# Fitting an antibody to a bacterial HMA domain

The starting design is an antibody Fv whose heavy chain (HC) and light chain (LC) sit against an HMA domain-containing protein from Rubrobacteraceae.

Target: MPDVTFLVSDFAGAEESEKLERALTRLEFVDLVNVDAEKGLIAVSYEGGEAELGRIESAIEEAGHTAEPSPGADPDVG

Starting design: VH: EVQLQQSGPELVKPGASVKISCKTSGYDFILFAIYWVKQSLGKSLEWIGGNIPAFGEPTYKQFFKGKATLTVDKSSSTAYMELRSLTSEDSAVYYCARDGSHRVNALYFWGQGTSVTVSS VL: DIVMTQSQKFMSTSVGDRVSVTCKSSQNVKNLVAWYQQKPGQSPKALIYSASNRASGVPDHFTGSGSGTDFTLTISNVQSADLAEYFCQQDRRRPRTFGGGTKLEIK

Folding the sequences together gives this model.
């Protein structure tokens, strides 16, 4: 079960972060969501792989935010 | 280059506690979880738990709740595991590890291991 | 917890042979299985992720296959450097459990 931290800018306030948290927790494969709206950080613990990661990214974008998963230090080889 | 550098070997008596450090470099520490793995002699690898440094929210395999405590120090990019009330069953090599990229869900980066020996 | 079973604890082979290390999960884990190589005195090294994708720098004589509950790591044209222990791990659900390991010995 992967853990991913997103860098998400452009939070407008507590209402926007709560909306996003609810949208992510509604995904059936998401176990845990932690949001720090002030720092623009979202940590998501989820069941699955790349397909589920893509659905998380889409949910963030549909909520009106730009989502960038934290980059790995190594080049993507997969 | 991602590196995980663990503290040195520990030889301790039953009932003591130890705190193992895992100093990271080569990436942004707060953006990736650190996982901990136990390997007893002649036995398999056991996943102990993980800690997401951005939030300091540890998760544990149930067996290790109460035995292990996972913490982080963001200022030094260091993760810690404390093992309490040690018995001979806790003698093992302990690793810290990190997943690859978010699209590579395998433990890709490993510390060198910390040997803990509990002897009377 | 999902149990990962490697039924063969030891395998003996010769340089140039083809060997298959098997791993069975107690529940469906989709393709969310990783394989690790551990040489004596070293940390584990990731070989395969998501059942069949080779990790960076892993030689192409290592291949992973399987889905659901049955998984295989195949080592073709075994080399002396492949003397190691091999572990599967599932990553579908916490805890991220490992198989018991398979030690590959070379005659």
């Amino acid at each position: 079960m992967p853990d991913v931290t997103f860098l998400v800018s452009d939070f407008a306030g507590a209402e926007e972060s709560e909306k996003l948290e609810r949208a992510l927790t509604r995904l059936e494969f998401v176990d845990l969501v932690n949001v720090d709206a002030e720092k623009g950080l979202i940590a998501v613990s989820y069941e699955g792989g790349e397909a589920e990661l893509g659905r998380i990214e889409s949910a963030i974008e549909e909520a009106g935010h730009t989502a960038e998963p934290s980059p790995g230090a190594d080049p993507d080889v997969g | 280059e991602v590196q995980l550098q663990q503290s040195g070997p520990e030889l301790v008596k039953p009932g003591a506690s130890v705190k193992i450090s895992c100093k990271t470099s080569g990436y942004d520490f707060i953006l990736f979880a650190i996982y901990w793995v136990k390997q007893s002699l002649g036995k398999s690898l056991e996943w102990i738990g993980g800690n997401i440094p951005a939030f300091g929210e540890p998760t544990y395999k149930q067996f290790f709740k109460g035995k292990a405590t996972l913490t982080v120090d963001k200022s030094s990019s260091t993760a810690y595991m404390e093992l309490r009330s040690l018995t001979s069953e806790d003698s093992a090599v302990y690793y810290c590890a990190r997943d690859g990229s978010h699209r590579v869900n395998a433990l890709y980066f490993w510390g060198q291991g910390t040997s803990v020996t509990v002897s009377s | 917890d999902i149990v990962m079973t490697q039924s063969q604890k030891f395998m003996s082979t010769s340089v140039g042979d083809r060997v298959s290390v098997t791993c069975k999960s107690s529940q469906n884990v989709k393709n969310l299985v990783a394989w690790y190589q551990q040489k004596p005195g070293q940390s584990p090294k990731a070989l395969i992720y998501s059942a069949s994708n080779r990790a960076s720098g892993v030689p192409d004589h290592f291949t992973g296959s399987g889905s659901g509950t049955d998984f295989t790591l195949t080592i073709s044209n075994v080399q002396s450097a492949d003397l190691a222990e091999y572990f599967c791990q599932q990553d579908r659900r916490r805890p991220r459990t490992f198989g018991g390991g398979t030690k590959l010995e070379i005659k």

Numbering runs sequentially along each chain. The HC covers the target's strands and part of its C-terminal tail, while the LC meets its N-terminus and the loop around Glu47. All structures and outcomes here are model predictions, untested by experiment.

## Around the target's N-terminus

HC Asp99, in CDR-H3, has no steady target contact. What does HC Asp99Asn do?

Result: The variant is less likely to bind, by the model, and finds no reliable pose. The charge may support the loop, but the contacts do not explain the loss.

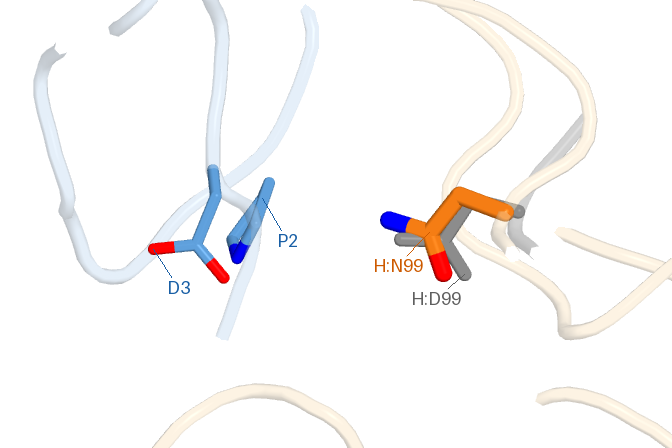
HC Asp99Asn near target Pro2 and Asp3, with the old side chain gray, the new one orange and target residues blue. These views use one predicted model apiece and draw its polar contacts as dashes; a bond that most other predictions lack is treated as absent in the text.

LC Arg96, in CDR-L3, only grazes target Met1. How does LC Arg96Tyr fare?

Result: Predicted affinity is higher, making this the running best. Tyr96 packs against target Met1 and Pro2, and HC Asp99 and Asn105 take over from LC Asp91 in hydrogen bonding to Met1's backbone. A neutral ring probably suits this hydrophobic, amino-terminal spot better than a positive charge.

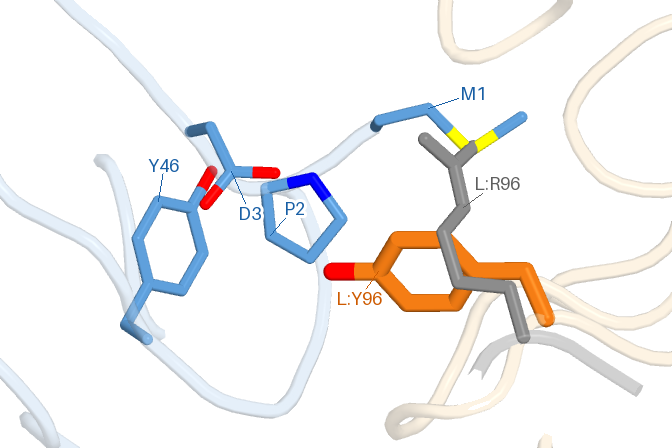
LC Arg96Tyr with target Met1, Pro2, Asp3 and Tyr46.

## Along the target's C-terminal tail

HC Leu31, in CDR-H1, rests on target Leu7 and Ser70, with a backbone hydrogen bond to Ser70. What about its isomer, in HC Leu31Ile?

Result: The variant is predicted to bind more weakly. The backbone bond moves to target Thr5, and the Leu7 contact disappears. Branching nearer the backbone may fit less well.

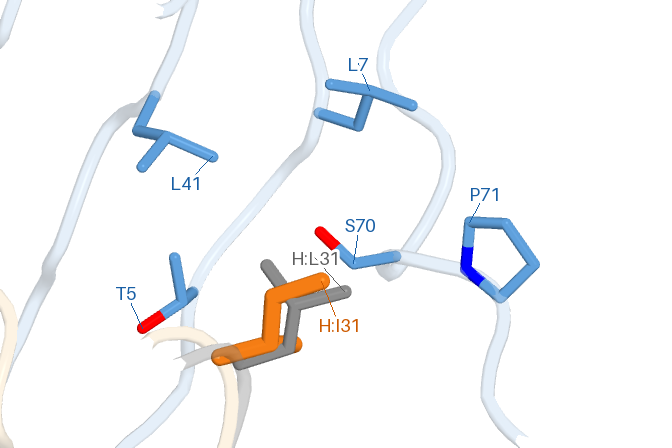
HC Leu31Ile with target Thr5, Leu7, Leu41, Ser70 and Pro71.

HC Tyr108, in CDR-H3, makes no lasting target contact. Does HC Tyr108Ile matter?

Result: Predicted affinity is about the same, and the edit is not kept. Ile108 reaches target Pro75, but HC Leu31 loses target Leu7, perhaps an even trade.

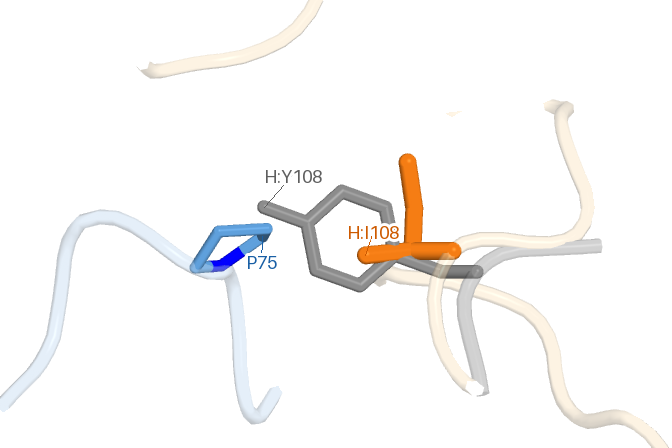
HC Tyr108Ile with target Pro75.

HC Phe32, in CDR-H1, lies against target Ser70 and Ala73. What follows from HC Phe32Leu?

Result: Predicted affinity is lower. Leu32 touches target Gly72 instead, and new tail contacts elsewhere do not compensate. A flat ring may support this stretch better.

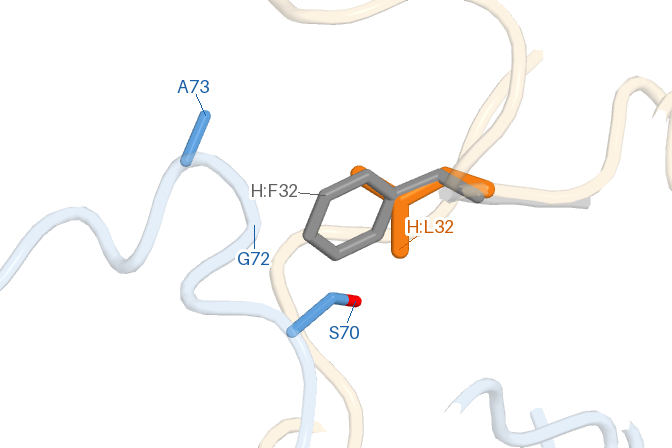
HC Phe32Leu with target Ser70, Gly72 and Ala73.

## At target Asp3

LC Arg94, in CDR-L3, forms salt bridges with target Asp3 and Asp31. What happens with LC Arg94Glu?

Result: The variant is far less likely to bind, by the model, with no dependable pose. Reversing the charge presumably turns attraction into repulsion.

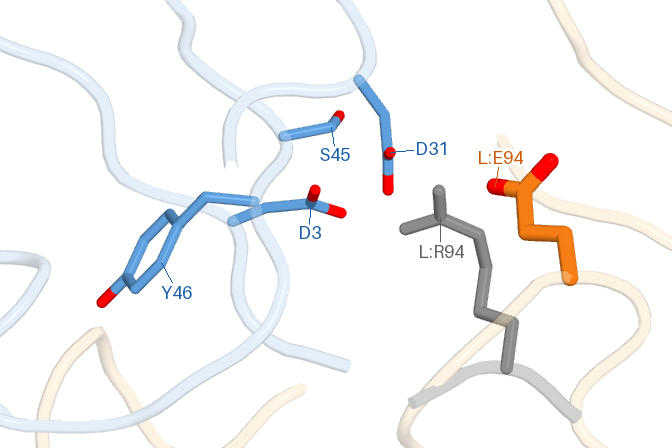
LC Arg94Glu with target Asp3, Asp31, Ser45 and Tyr46.

HC Tyr35, in CDR-H1, packs against target Met1 and Asp3 and hydrogen bonds to Asp3. How does HC Tyr35Phe compare?

Result: Predicted affinity is much lower, and the model settles on no convincing pose. Only the hydroxyl is removed, which points to its bond with Asp3 as an anchor.

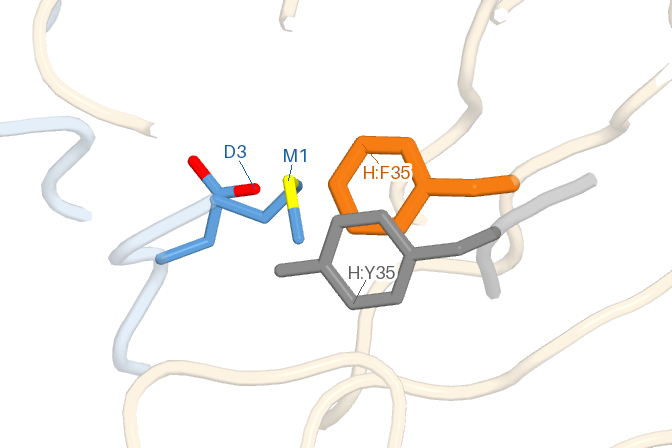
HC Tyr35Phe with target Met1 and Asp3.

## The first CDR loops

HC Tyr27 has no consistent contact with the target. What comes of HC Tyr27Thr?

Result: Predicted affinity is essentially unchanged, so the running best stands. Thr27 also stays clear of the target, suggesting that this side chain contributes little.

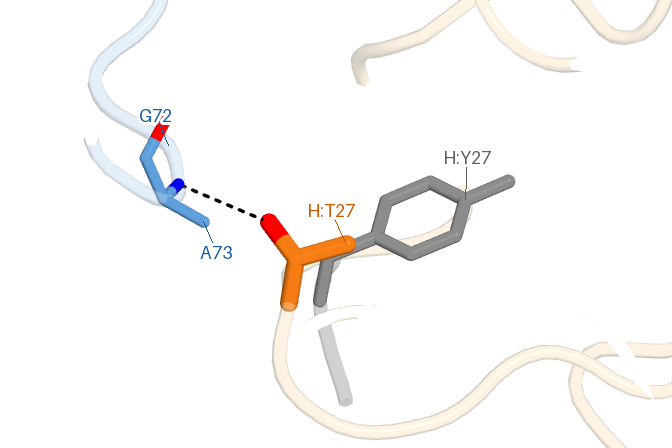
HC Tyr27Thr with target Gly72 and Ala73.

LC Leu32 leans on target Gly48 and Gly49. What does LC Leu32Asn bring?

Result: The variant is predicted to bind more tightly and becomes the running best. Asn32 hydrogen bonds to the backbone of target Gly48, while LC Arg92 packs on Gly48 and replaces LC Lys30 in a salt bridge with target Glu52. Glycines leave their backbone exposed, which likely favors a polar partner.

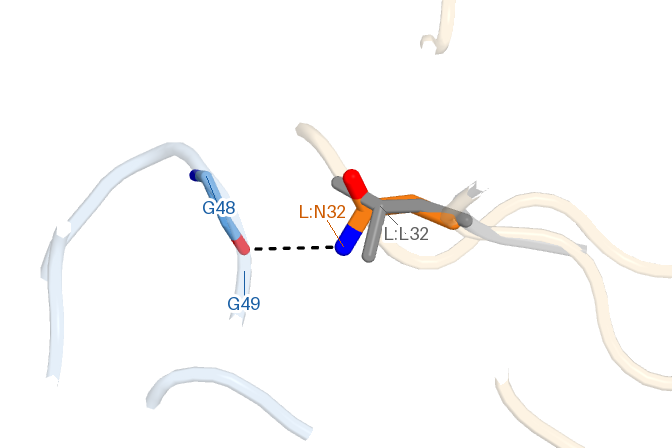
LC Leu32Asn with target Gly48 and Gly49.

HC Tyr35 still touches target Met1 and hydrogen bonds to target Asp3. How does a smaller polar ring do, in HC Tyr35His?

Result: The variant is predicted to bind far more weakly. His35 keeps Met1 but not the bond to Asp3. LC Tyr96, which bonds to Asp3 in the running best, also lets go, and HC Asp99 sits near that like charge. Histidine probably cannot reach where the hydroxyl did.

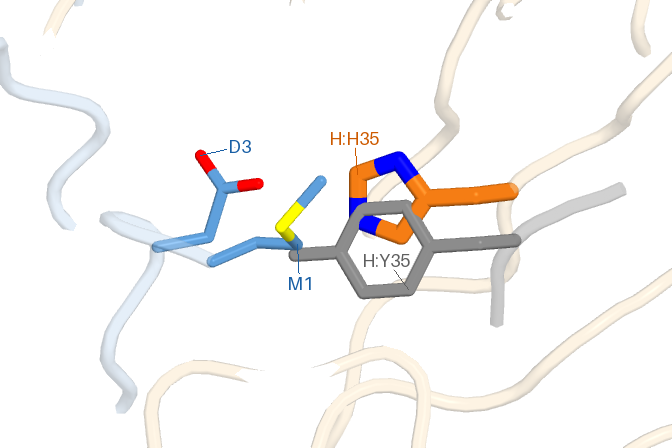
HC Tyr35His with target Met1 and Asp3.

HC Ile30 just brushes target Thr5 and Leu41. What is the effect of HC Ile30Pro?

Result: By the model, the variant is less likely to bind. Pro30 makes no steady contact, although HC Leu31 gains contacts with those same target residues. Proline may constrain the loop unfavorably.

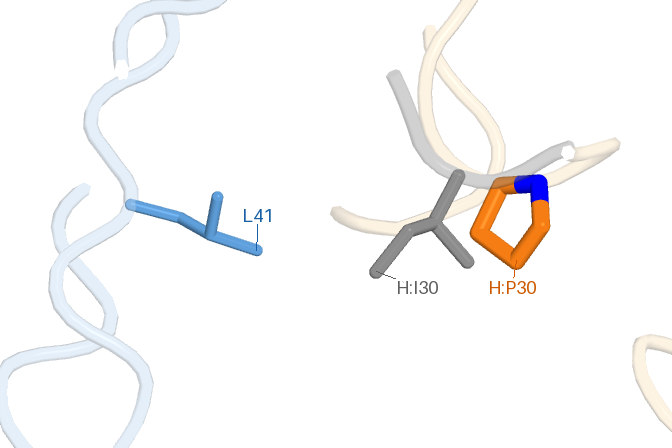
HC Ile30Pro with target Leu41.

HC Phe32 now only skims target Ser70, Pro71 and Gly72. Does HC Phe32Tyr change anything?

Result: Predicted affinity stays about level, and phenylalanine remains. Tyr32 lightly touches target Pro71 and Gly72. Taken with the leucine variant, this suggests that the ring matters and a hydroxyl adds little.

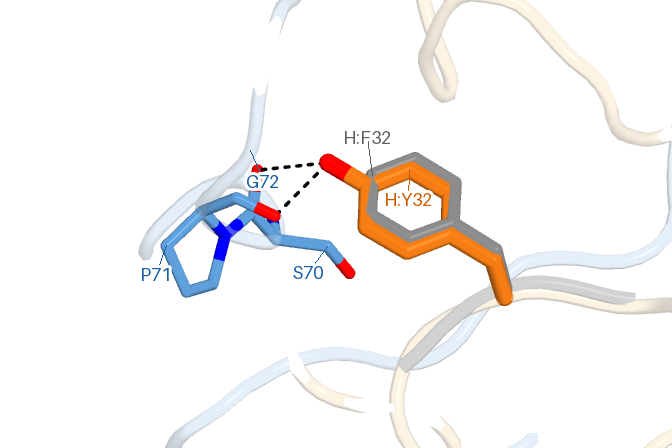
HC Phe32Tyr with target Ser70, Pro71 and Gly72.

Back at HC Tyr35, against target Met1 and bonded to target Asp3, what of a larger ring, in HC Tyr35Trp?

Result: Predicted affinity is far lower. Trp35 packs against both residues without hydrogen bonding to Asp3. LC Tyr96 loses its Asp3 bond too, and LC Arg94 its salt bridge with target Asp31. Across the replacements, packing alone seems unable to substitute for a well-placed hydroxyl.

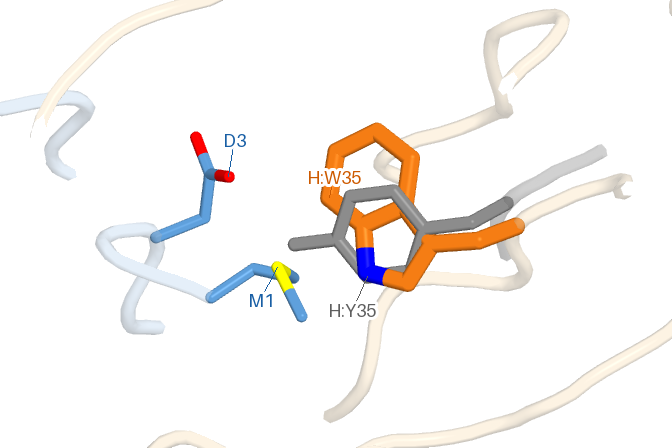
HC Tyr35Trp with target Met1 and Asp3.

## The third CDR loops

HC His102 sits against target Val4, Leu53 and Pro69. How does HC His102Arg fare?

Result: Predicted affinity is higher, and this becomes the running best. Arg102 packs against target Val4, Phe6, Leu53 and Ser70, hydrogen bonds to the backbones of Thr5 and Glu68, and forms a salt bridge with Glu57. Its long chain likely fills the hydrophobic groove while its charged tip reaches polar partners.

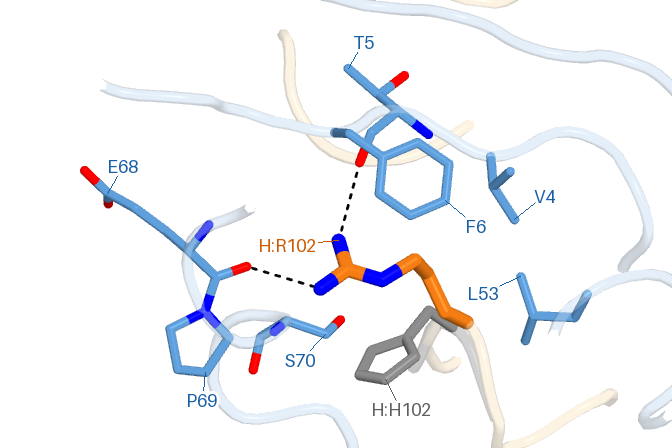
HC His102Arg with target Val4, Thr5, Phe6, Leu53, Glu68, Pro69 and Ser70.

LC Arg93 packs against target Glu47 and forms a salt bridge with it. What does LC Arg93Lys do?

Result: The variant is about as likely to bind, by the model, and is not carried forward. Lys93 keeps the packing without the salt bridge, suggesting that this bridge contributes little.

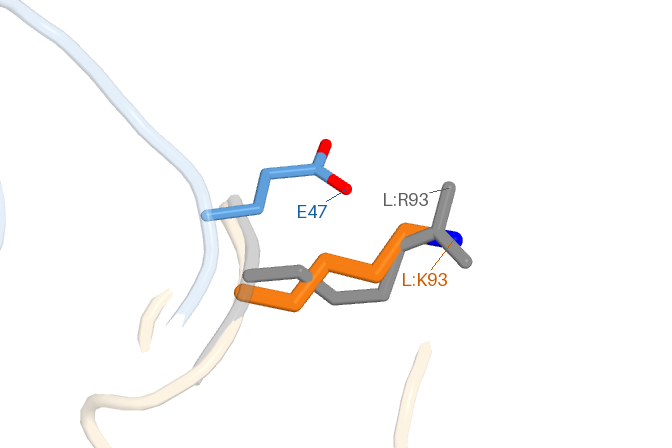
LC Arg93Lys with target Glu47.

## What this target wants

The overall best combines LC Leu32Asn/Arg96Tyr with HC His102Arg. It is predicted to bind far more tightly than the start, with a confidently modelled interface.

Final design: VH: EVQLQQSGPELVKPGASVKISCKTSGYDFILFAIYWVKQSLGKSLEWIGGNIPAFGEPTYKQFFKGKATLTVDKSSSTAYMELRSLTSEDSAVYYCARDGSRRVNALYFWGQGTSVTVSS VL: DIVMTQSQKFMSTSVGDRVSVTCKSSQNVKNNVAWYQQKPGQSPKALIYSASNRASGVPDHFTGSGSGTDFTLTISNVQSADLAEYFCQQDRRRPYTFGGGTKLEIK

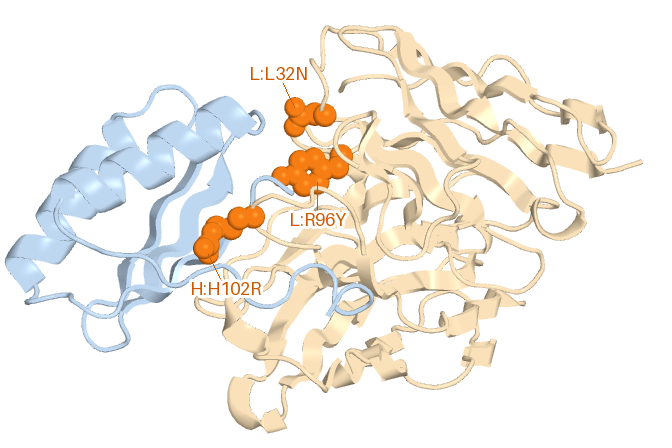
The whole final complex, with the target pale blue, the binder pale orange and side chains that differ from the start as orange spheres.

The predictions favor enclosing the target's Met1 to Asp3 with tyrosines at HC 35 and LC 96 and a positive charge at LC 94. They also favor a small polar amide at LC 32 for the glycine loop, and a long basic side chain at HC 102 for the groove beside target Glu57. HC Phe55 covers the target's strands in both the starting and final designs, though it was never varied.

By the model, it is best to keep HC Leu31, HC Asp99 and an aromatic ring at HC 32, and to avoid proline at HC 30. The largest predicted losses come from removing or replacing the hydroxyl-bearing ring at HC 35 and from placing an acid at LC 94.